Protein ElaA poses a mixed chemical problem at this site. Nonpolar and aromatic side chains lie among loops rich in aspartate and glutamate, so a binder has to cover a greasy surface while accommodating charged and polar groups that would otherwise face water.

The target sequence: MIDWQDLHNSELNVSQLYALLQLRCAVFVVEQNCPYQDIDGDDLVGENRHILGWQNGELVAYARILKSDDDLEPVVIGRVIVSKAWRGEKVGQQLMNKTLESCARYWPGKPIYLGAQAHLQNFYHSFGFTPVTEIYEEDGIPHIGMAREVIQA

The starting design, a helical minibinder of 94 residues: QRRREQNREKAEIFRTKKDEFRAEIKELVEESGSNMSDDDRRRLLERLLYKAFFVFRRLKKHHKRHHISPAELEADIDEMMAAFLEKLKKALAQ

In silico complex, binder last:
């Protein structure tokens, strides 16, 4: 059973911050060979939040939620990770459910945006995301912007 | 010190250009949406501002990753804005 935390950036302690950055480095920098600076300045500012999933004291799932002070901007989900040893439909689904619950709790009614690798479109579509950009390449991998919009009457 | 000044300059460029872009989009929608209901016009504007956000986010990410100069950044933003607004004018005229 995964122990989930939904933390405002000001609620992170040093061990939690170290663990999430270590997981992001392992997955994006080392495993996926993306040589860009993953620590981008958005982790400890504003109202940004972190979703952490723990199993046996190890961080096994993570997502980051960004929202700027600009009411015209959407909520942005990024850094969606399930650790390699724990990859499966249940953990990824649980992570997305917890992340969307957080978005709904703290920013009700705001559209949600994420940039997805194109091969994950069906996964995100199952949570209500639909394409809102053309396909583009990033680091040699096709990506597509996807959004979960609030349906207006 | 010089690099910090460039980063501050780039942040100001982004803020200023974002405000200008939103104002120009709003103006075009208001000028061409005279036959729309107020709700339809507002909904169109929200969709366009959302698309503008995506374009700015990609451009900001690219320039941050590649350490582009403030002058190059401003030129790229101006080119992107002009292209977007031209497409919008054509779409609104149809």
């Amino acid at each position: 059973m995964i122990d989930w935390q939904d933390l405002h950036n000001s609620e992170l302690n040093v061990s939690q911050l170290y663990a999430l950055l270590q997981l992001r480095c392992a997955v994006f920098v080392v495993e996926q060979n993306c040589p860009y600076q993953d620590i981008d300045g958005d982790d400890l500012v504003g109202e940004n939040r972190h979703i952490l999933g723990w199993q046996n004291g190890e961080l096994v799932a993570y997502a980051r939620i960004l929202k700027s002070d600009d009411d015209l901007e959407p909520v942005v989900i990024g850094r969606v990770i399930v650790s390699k040893a724990w990859r499966g439909e249940k953990v990824g689904q649980q992570l997305m459910n917890k992340t969307l619950e957080s978005c709904a709790r703290y920013w009700p009614g705001k559209p949600i945006y994420l940039g997805a690798q194109a091969h994950l479109q069906n996964f995100y579509h199952s949570f209500g995301f639909t394409p809102v950009t053309e396909i583009y390449e990033e680091d040699g991998i096709p990506h597509i912007g996807m959004a979960r919009e609030v349906i207006q009457a | 010190q010089r690099r910090r000044e460039q980063n501050r300059e780039k942040a100001e460029i982004f803020r200023t250009k974002k405000d200008e872009f939103r104002a120009e989009i709003k103006e075009l929608v208001e000028e061409s949406g005279s036959n729309m209901s107020d709700d339809d016009r507002r909904r169109l504007l929200e969709r366009l501002l959302y698309k503008a956000f995506f374009v700015f986010r990609r451009l900001k990410k690219h320039h941050k990753r590649h350490h582009i100069s403030p002058a190059e950044l401003e030129a790229d933003i101006d080119e992107m804005m002009a292209a977007f607004l031209e497409k919008l004018k054509k779409a609104l005229a149809q």

All structures and changes in binding described here were computed, and none was checked by experiment. Each trial introduced mutations into the best binder so far, called the reference, and was compared with it.

## Trial 1: position 46

Lysine in place of Glu46 ranked about level with the starting design, which remained the reference. Neither side chain, on the binder's second helix, made a lasting contact with the target, which may explain why reversing the charge mattered so little. Binder Arg57 gained packing against target Val76 without evident benefit.

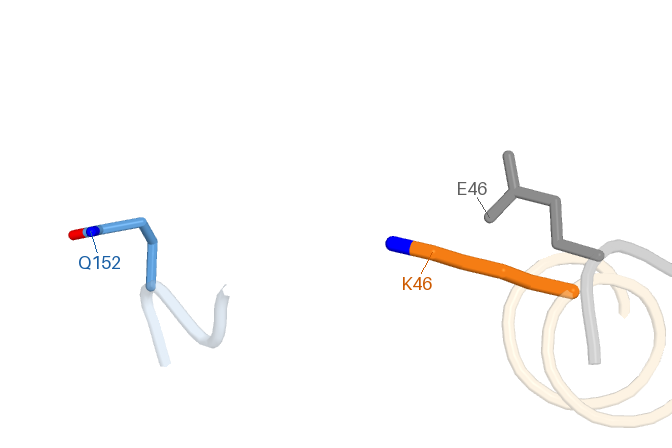
Lysine in place of Glu46, shown with target Gln152; in the close-ups, old side chains are gray, new ones orange and target residues blue. Only one of the repeated predictions is pictured each time, with dashes for its possible hydrogen bonds; only those that persist from model to model count as bonds in the text.

## Trial 2: positions 46 and 50

Threonine in place of Glu46, with phenylalanine in place of Tyr50, ranked better, and both were carried forward. Tyr50, also on helix 2, had rested on target Pro74 and Ala147. Phe50 kept those contacts and added Pro111, Val132 and Glu149, while Thr46 only grazed Glu149. Removing the hydroxyl plausibly suited this largely nonpolar patch, although neither mutation was tested alone.

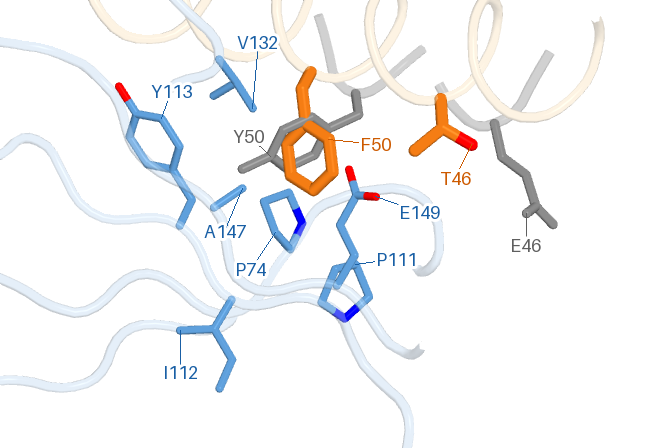
Phenylalanine in place of Tyr50 and threonine in place of Glu46, with target Pro74, Pro111, Val132, Ala147 and Glu149.

## Trial 3: positions 18, 22 and 58

Glutamate in place of Lys18, phenylalanine in place of Arg22 and lysine in place of Arg58 together ranked far worse. On helix 1, Lys18 had formed a salt bridge with target Glu73, and Arg22 with target Asp70. Both bridges vanished, and Glu18 brought its own negative charge near those acids. Phe22 still lay against target Leu72 and Lys58 against target Tyr136, so electrostatics seemed the likelier cause.

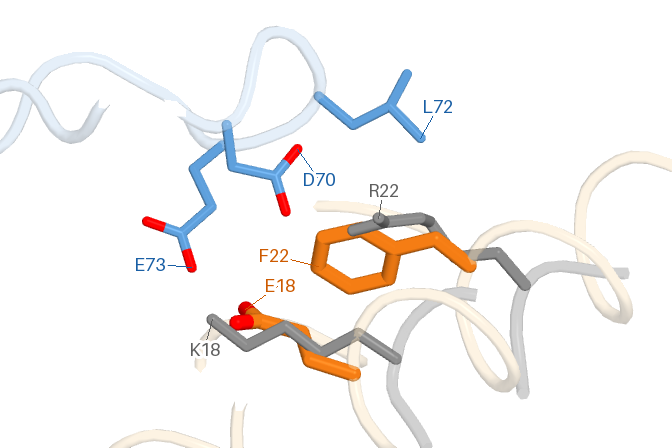
Glutamate in place of Lys18 and phenylalanine in place of Arg22, with target Asp70, Leu72 and Glu73.

## Trial 4: position 54

Histidine in place of Phe54 outperformed the reference in silico and was kept. From helix 2, the phenylalanine had contacted target Thr133 and Tyr136. Histidine preserved that packing and also met target Tyr113, forming a hydrogen bond with it. This single mutation suggested that the spot favored a ring able both to pack and to pair with a polar group.

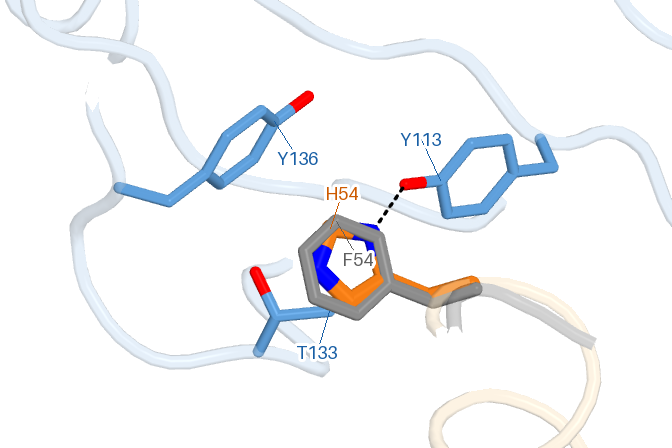
Histidine in place of Phe54, with target Tyr113, Thr133 and Tyr136.

## Trial 5: positions 18, 51 and 53

The combination of serine in place of Lys18, serine in place of Lys51 and tryptophan in place of Phe53 was computed to be strongly unfavorable. The short serines gave up the salt bridge to target Glu73 and most of the contact with target Val132, respectively. Trp53 met the same target residues as Phe53: Glu73, Pro74, Val76 and Tyr113. Its bulk brought no new partners, but its share of the loss was unclear.

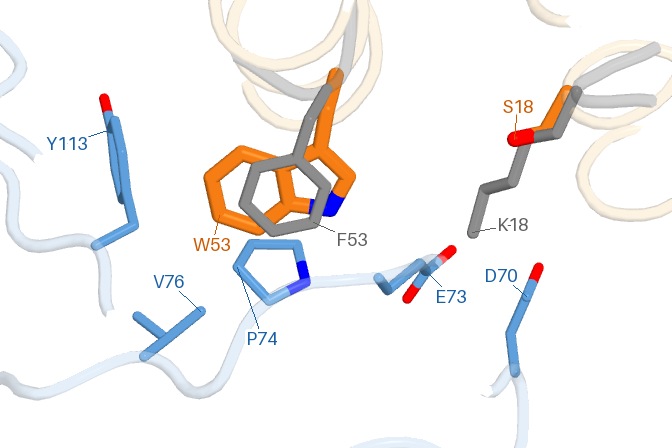
Tryptophan in place of Phe53 and serine in place of Lys18, with target Asp70, Glu73, Pro74, Val76 and Tyr113.

## Trial 6: position 57

Tyrosine in place of Arg57 left the ranking essentially unchanged and was not kept. The arginine, on helix 2, had only brushed target Leu66, Val76 and Tyr113, whereas the ring settled against Val76 and Tyr113. Closer packing alone did not guarantee a predicted gain.

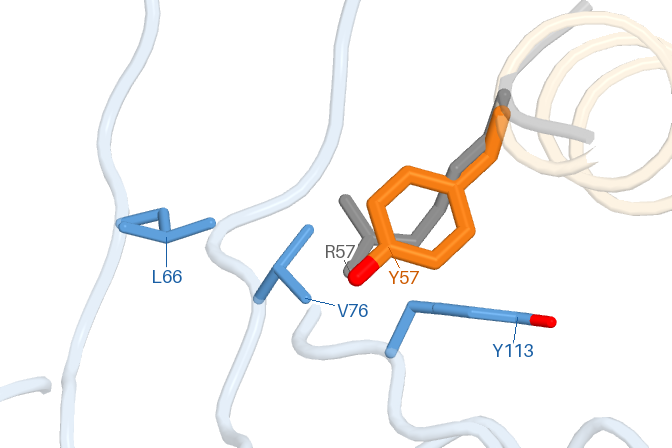
Tyrosine in place of Arg57, with target Leu66, Val76 and Tyr113.

## Trial 7: positions 53, 57 and 65

With leucine in place of Phe53, glutamine in place of Arg57 and lysine in place of Arg65, the design ranked far lower. It could not be placed reliably on the target, so no new contacts could explain the result. In the reference, Phe53 had covered the target patch around Pro74 and Val76, and Arg65 had paired with target Asp139; disturbing either might have contributed.

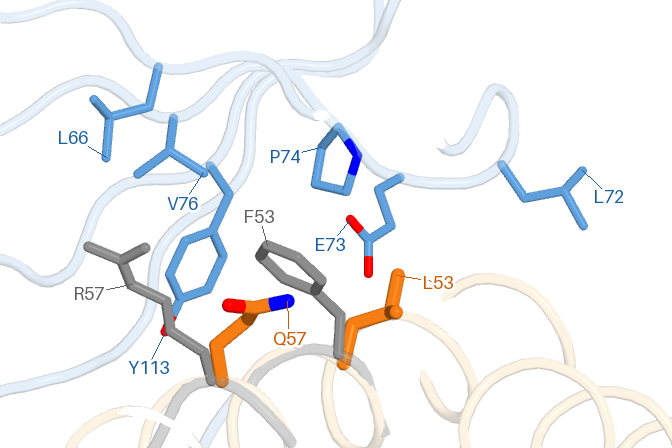
Leucine in place of Phe53 and glutamine in place of Arg57, overlaid on the reference pose, with target Leu66, Glu73, Pro74, Val76 and Tyr113.

## Trial 8: positions 18, 61 and 87

Leucine in place of Lys18, glutamate in place of Lys61 and alanine in place of Lys87 were together expected to hurt badly. Leu18 still touched target Glu73 but could not pair with its charge. Glu61, on helix 2, lost the salt bridge to target Glu138 and sat near target Asp40 and Asp42, where repulsion was likely. Position 87, on helix 3, made no persistent contact in either form.

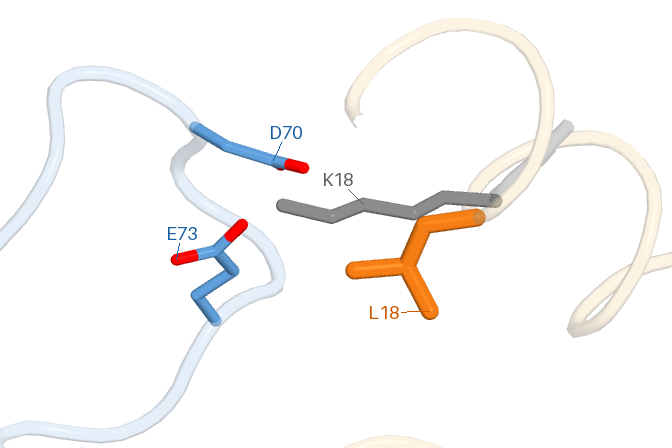
Leucine in place of Lys18, with target Asp70 and Glu73.

## Trial 9: positions 22, 50 and 65

Tyrosine in place of each of Arg22, Phe50 and Arg65 underperformed by a wide margin in silico. Tyr22 traded the salt bridge with target Asp70 for packing and a hydrogen bond to target Glu73. Tyr65 lost the bridge to target Asp139 and lay against target Gln37. Tyr50 kept the phenylalanine's partners while returning a hydroxyl to nonpolar surroundings. Both the lost charges and that hydroxyl could have been costly.

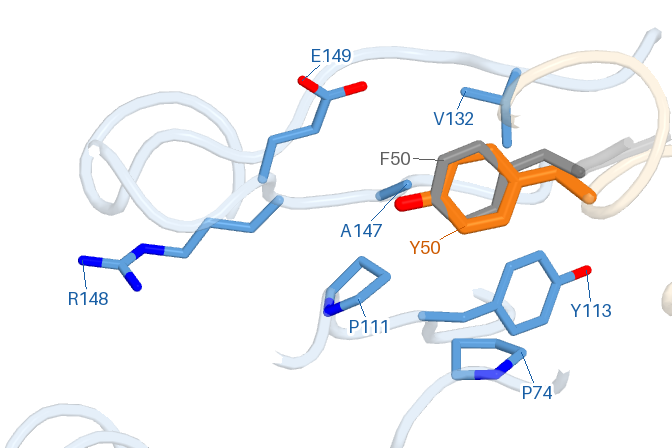
Tyrosine in place of Phe50, with target Pro74, Pro111, Val132 and Ala147.

## Trial 10: position 47

Asparagine in place of Arg47 ranked about the same, so the reference stood. The arginine had reached from helix 2 to hydrogen-bond with the backbone of target Pro131, while the shorter asparagine scarcely reached target Val132. Binder Lys51 gained a hydrogen bond to the Val132 backbone, perhaps compensating.

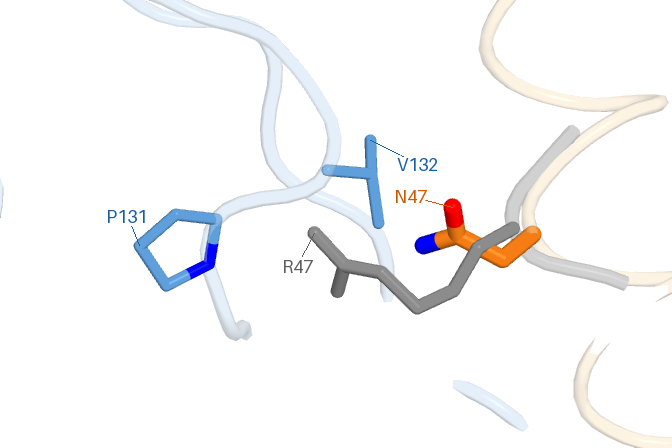
Asparagine in place of Arg47, with target Pro131 and Val132.

## Trial 11: positions 39, 50 and 51

A design with arginine in place of Asp39, leucine in place of Phe50 and glutamine in place of Lys51 ranked higher and became the reference. Binder Asp39 had made no steady contact, but Arg39 hydrogen-bonded to the backbone of target Gln152. Gln51 replaced packing against target Val132 with a hydrogen bond to its backbone. Leu50 retained target Pro74 and Ala147, exchanging Pro111 and Val132 for Glu149.

Beyond these helix 2 mutations, binder Lys87 gained a salt bridge with target Glu134. The new polar contacts may have driven the improvement, but no single mutation could be credited.

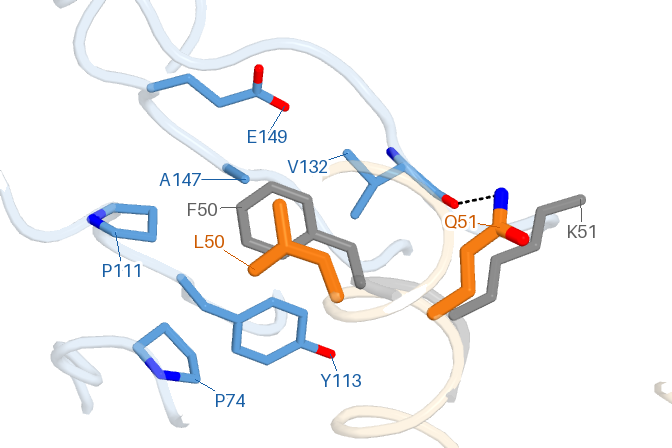
Leucine in place of Phe50 and glutamine in place of Lys51, with target Pro74, Pro111, Val132, Ala147 and Glu149.

## Trial 12: positions 50 and 55

Phenylalanine in place of Leu50, with lysine in place of Val55, was computed to be roughly neutral, and neither was kept. The ring spread over more of the target, including Pro111, Tyr113 and Val132, while position 55 stayed out of contact. Leucine and phenylalanine thus appeared about equally suitable, hinting that the previous gain had come from position 39 or 51.

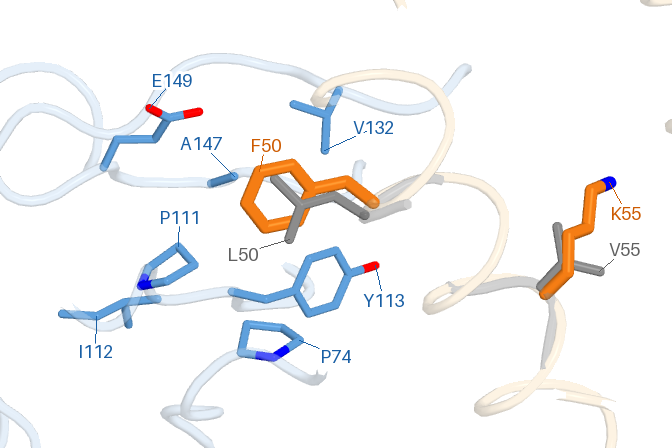
Phenylalanine in place of Leu50 and lysine in place of Val55, with target Pro74, Pro111, Tyr113, Val132 and Ala147.

## Trial 13: position 64

Arginine in place of Lys64 was expected neither to help nor to hurt, and lysine stayed. Both side chains, late in helix 2, hydrogen-bonded to the backbone of target Asp40, and arginine added a salt bridge with target Asp42. An extra ion pair can yield little, since both charges must shed some water to form it.

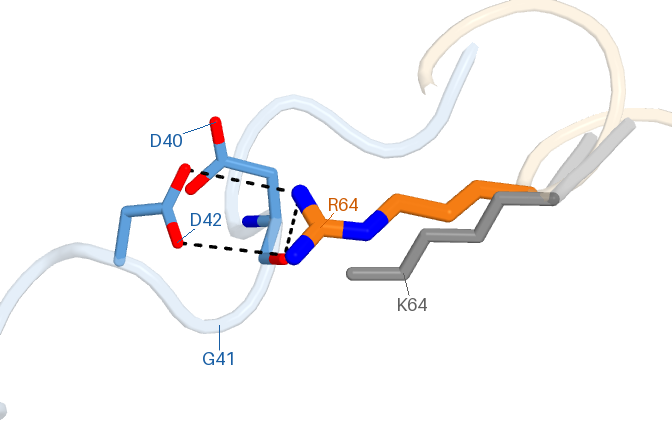
Arginine in place of Lys64, with target Asp40, Gly41 and Asp42.

## Trial 14: positions 15 and 58

Lysine in place of Arg15 and glutamine in place of Arg58 ranked on a par with the reference, which was retained. Position 15, on helix 1, had no regular target partner before or after. Gln58 kept the packing against target Tyr136 but lost a hydrogen bond to the backbone of target Glu137, suggesting that this bond was dispensable.

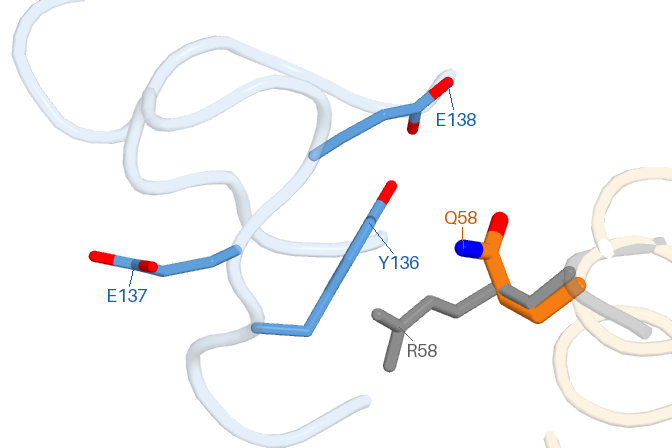
Glutamine in place of Arg58, with target Tyr136, Glu137 and Glu138.

## Trial 15: positions 22, 47 and 51

Glutamate in place of Arg22, tryptophan in place of Arg47 and leucine in place of Gln51 ranked much worse as a set. Arg22 had bridged target Asp70 and Glu73, and Glu22 now faced them with like charge. Trp47 lay on target Pro131 and Val132, and Leu51 made only glancing contact; both lost their predecessors' hydrogen bonds to the target backbone. Repulsion probably contributed, though the effects were not separated.

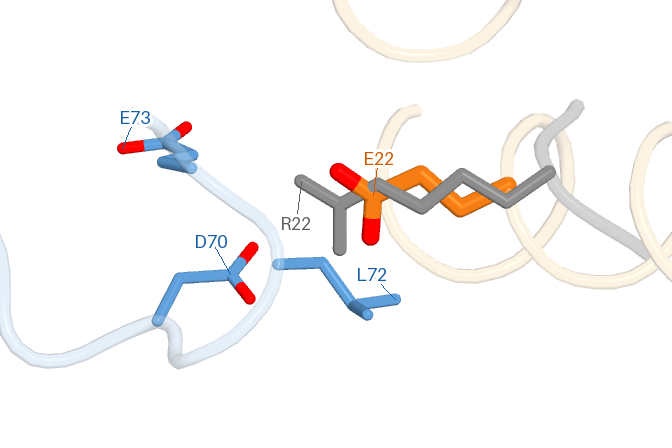
Glutamate in place of Arg22, with target Asp70, Leu72 and Glu73.

## Trial 16: positions 58 and 71

Glutamine in place of Arg58, this time with glutamate in place of Ala71, made no appreciable difference in silico, and neither was adopted. Gln58 again rested on target Tyr136 without bonding to Glu137, and binder position 71, on helix 3, stayed off the interface. This supported the view that position 58 did not need a charge.

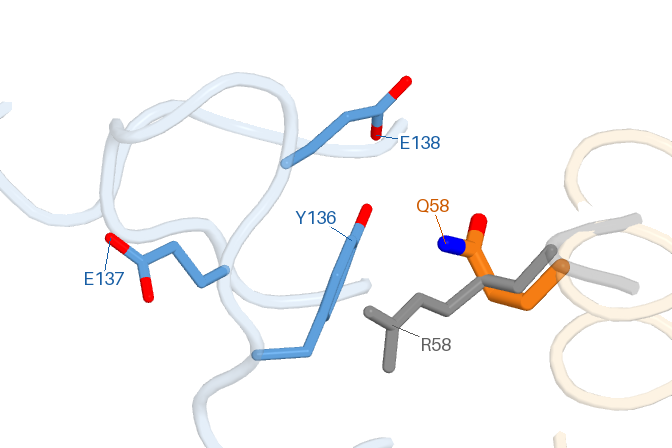
Glutamine in place of Arg58, shown with target Tyr136, Glu137 and Glu138.

## Trial 17: positions 22, 53 and 58

Asparagine in place of Arg22, tyrosine in place of Phe53 and methionine in place of Arg58 were jointly computed to be unfavorable. Asn22 still touched target Leu72 but lost the bridges to Asp70 and Glu73. Tyr53 kept the phenylalanine's partners, and Met58 held target Tyr136 much as the tolerated glutamine had. Suspicion therefore fell on the missing charge at 22 or the added hydroxyl at 53.

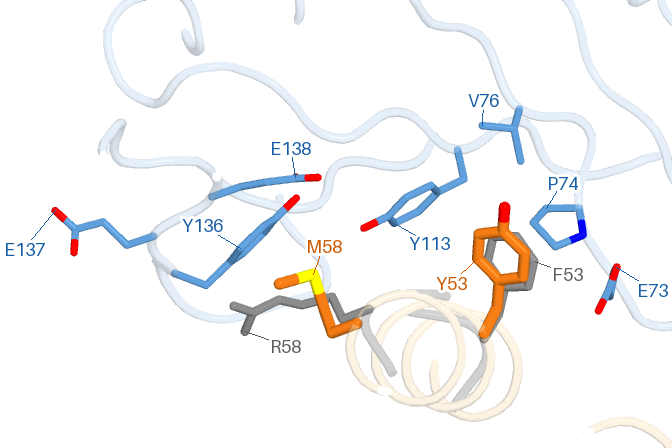
Tyrosine in place of Phe53 and methionine in place of Arg58, with target Glu73, Pro74, Val76, Tyr113, Tyr136 and Glu137.

## Trial 18: position 12

Arginine in place of Glu12 ranked about the same and was not kept. Neither side chain on helix 1 engaged the target, so positive charge away from the interface seemed to offer little, even against an acidic site.

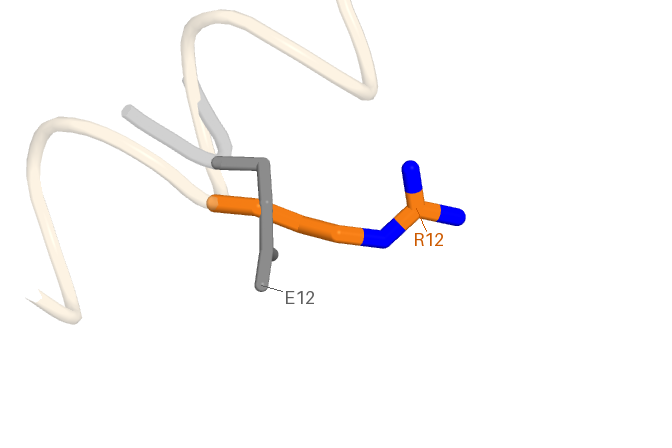
Arginine in place of Glu12, with no target residue near enough to be drawn.

## The resulting design

The best design was that of trial 11, which ranked far better than the start. It carried Thr46 from trial 2, His54 from trial 4, and Arg39, Leu50 and Gln51 from trial 11.

Its sequence: QRRREQNREKAEIFRTKKDEFRAEIKELVEESGSNMSDRDRRRLLTRLLLQAFHVFRRLKKHHKRHHISPAELEADIDEMMAAFLEKLKKALAQ

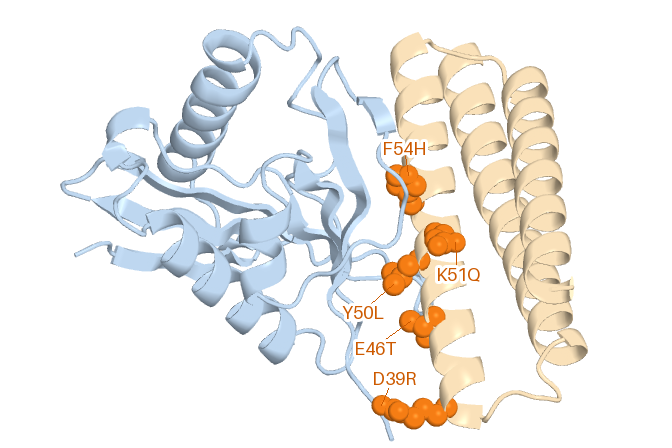
The whole final complex, with the target pale blue, the binder pale orange and side chains that differ from the start as orange spheres.

The predictions favored a binder whose second helix covered the target's nonpolar patch. Position 50 suited leucine or phenylalanine against target Pro74 and Ala147. Phenylalanine remained the safest choice at 53, over target Val76, although its alternatives were tried only in combinations. Histidine at 54, hydrogen-bonded to target Tyr113, was the one gain traced to a single mutation.

Around that core, the predictions favored positive side chains placed directly against target acids: Lys18 and Arg22 by Asp70 and Glu73, and Lys61 and Arg65 by Glu138 and Asp139. Hydrogen bonds from Arg39 and Gln51 to the target backbone accompanied a further gain, while binder positions 47, 57, 58 and 64 each tolerated a substitution.

The main things to avoid were acidic or neutral replacements at binder positions 18, 22, 61 and 65. Every design containing one ranked lower, though each also carried other mutations. More tentatively, the predictions argued against adding a hydroxyl to the rings at 50 and 53.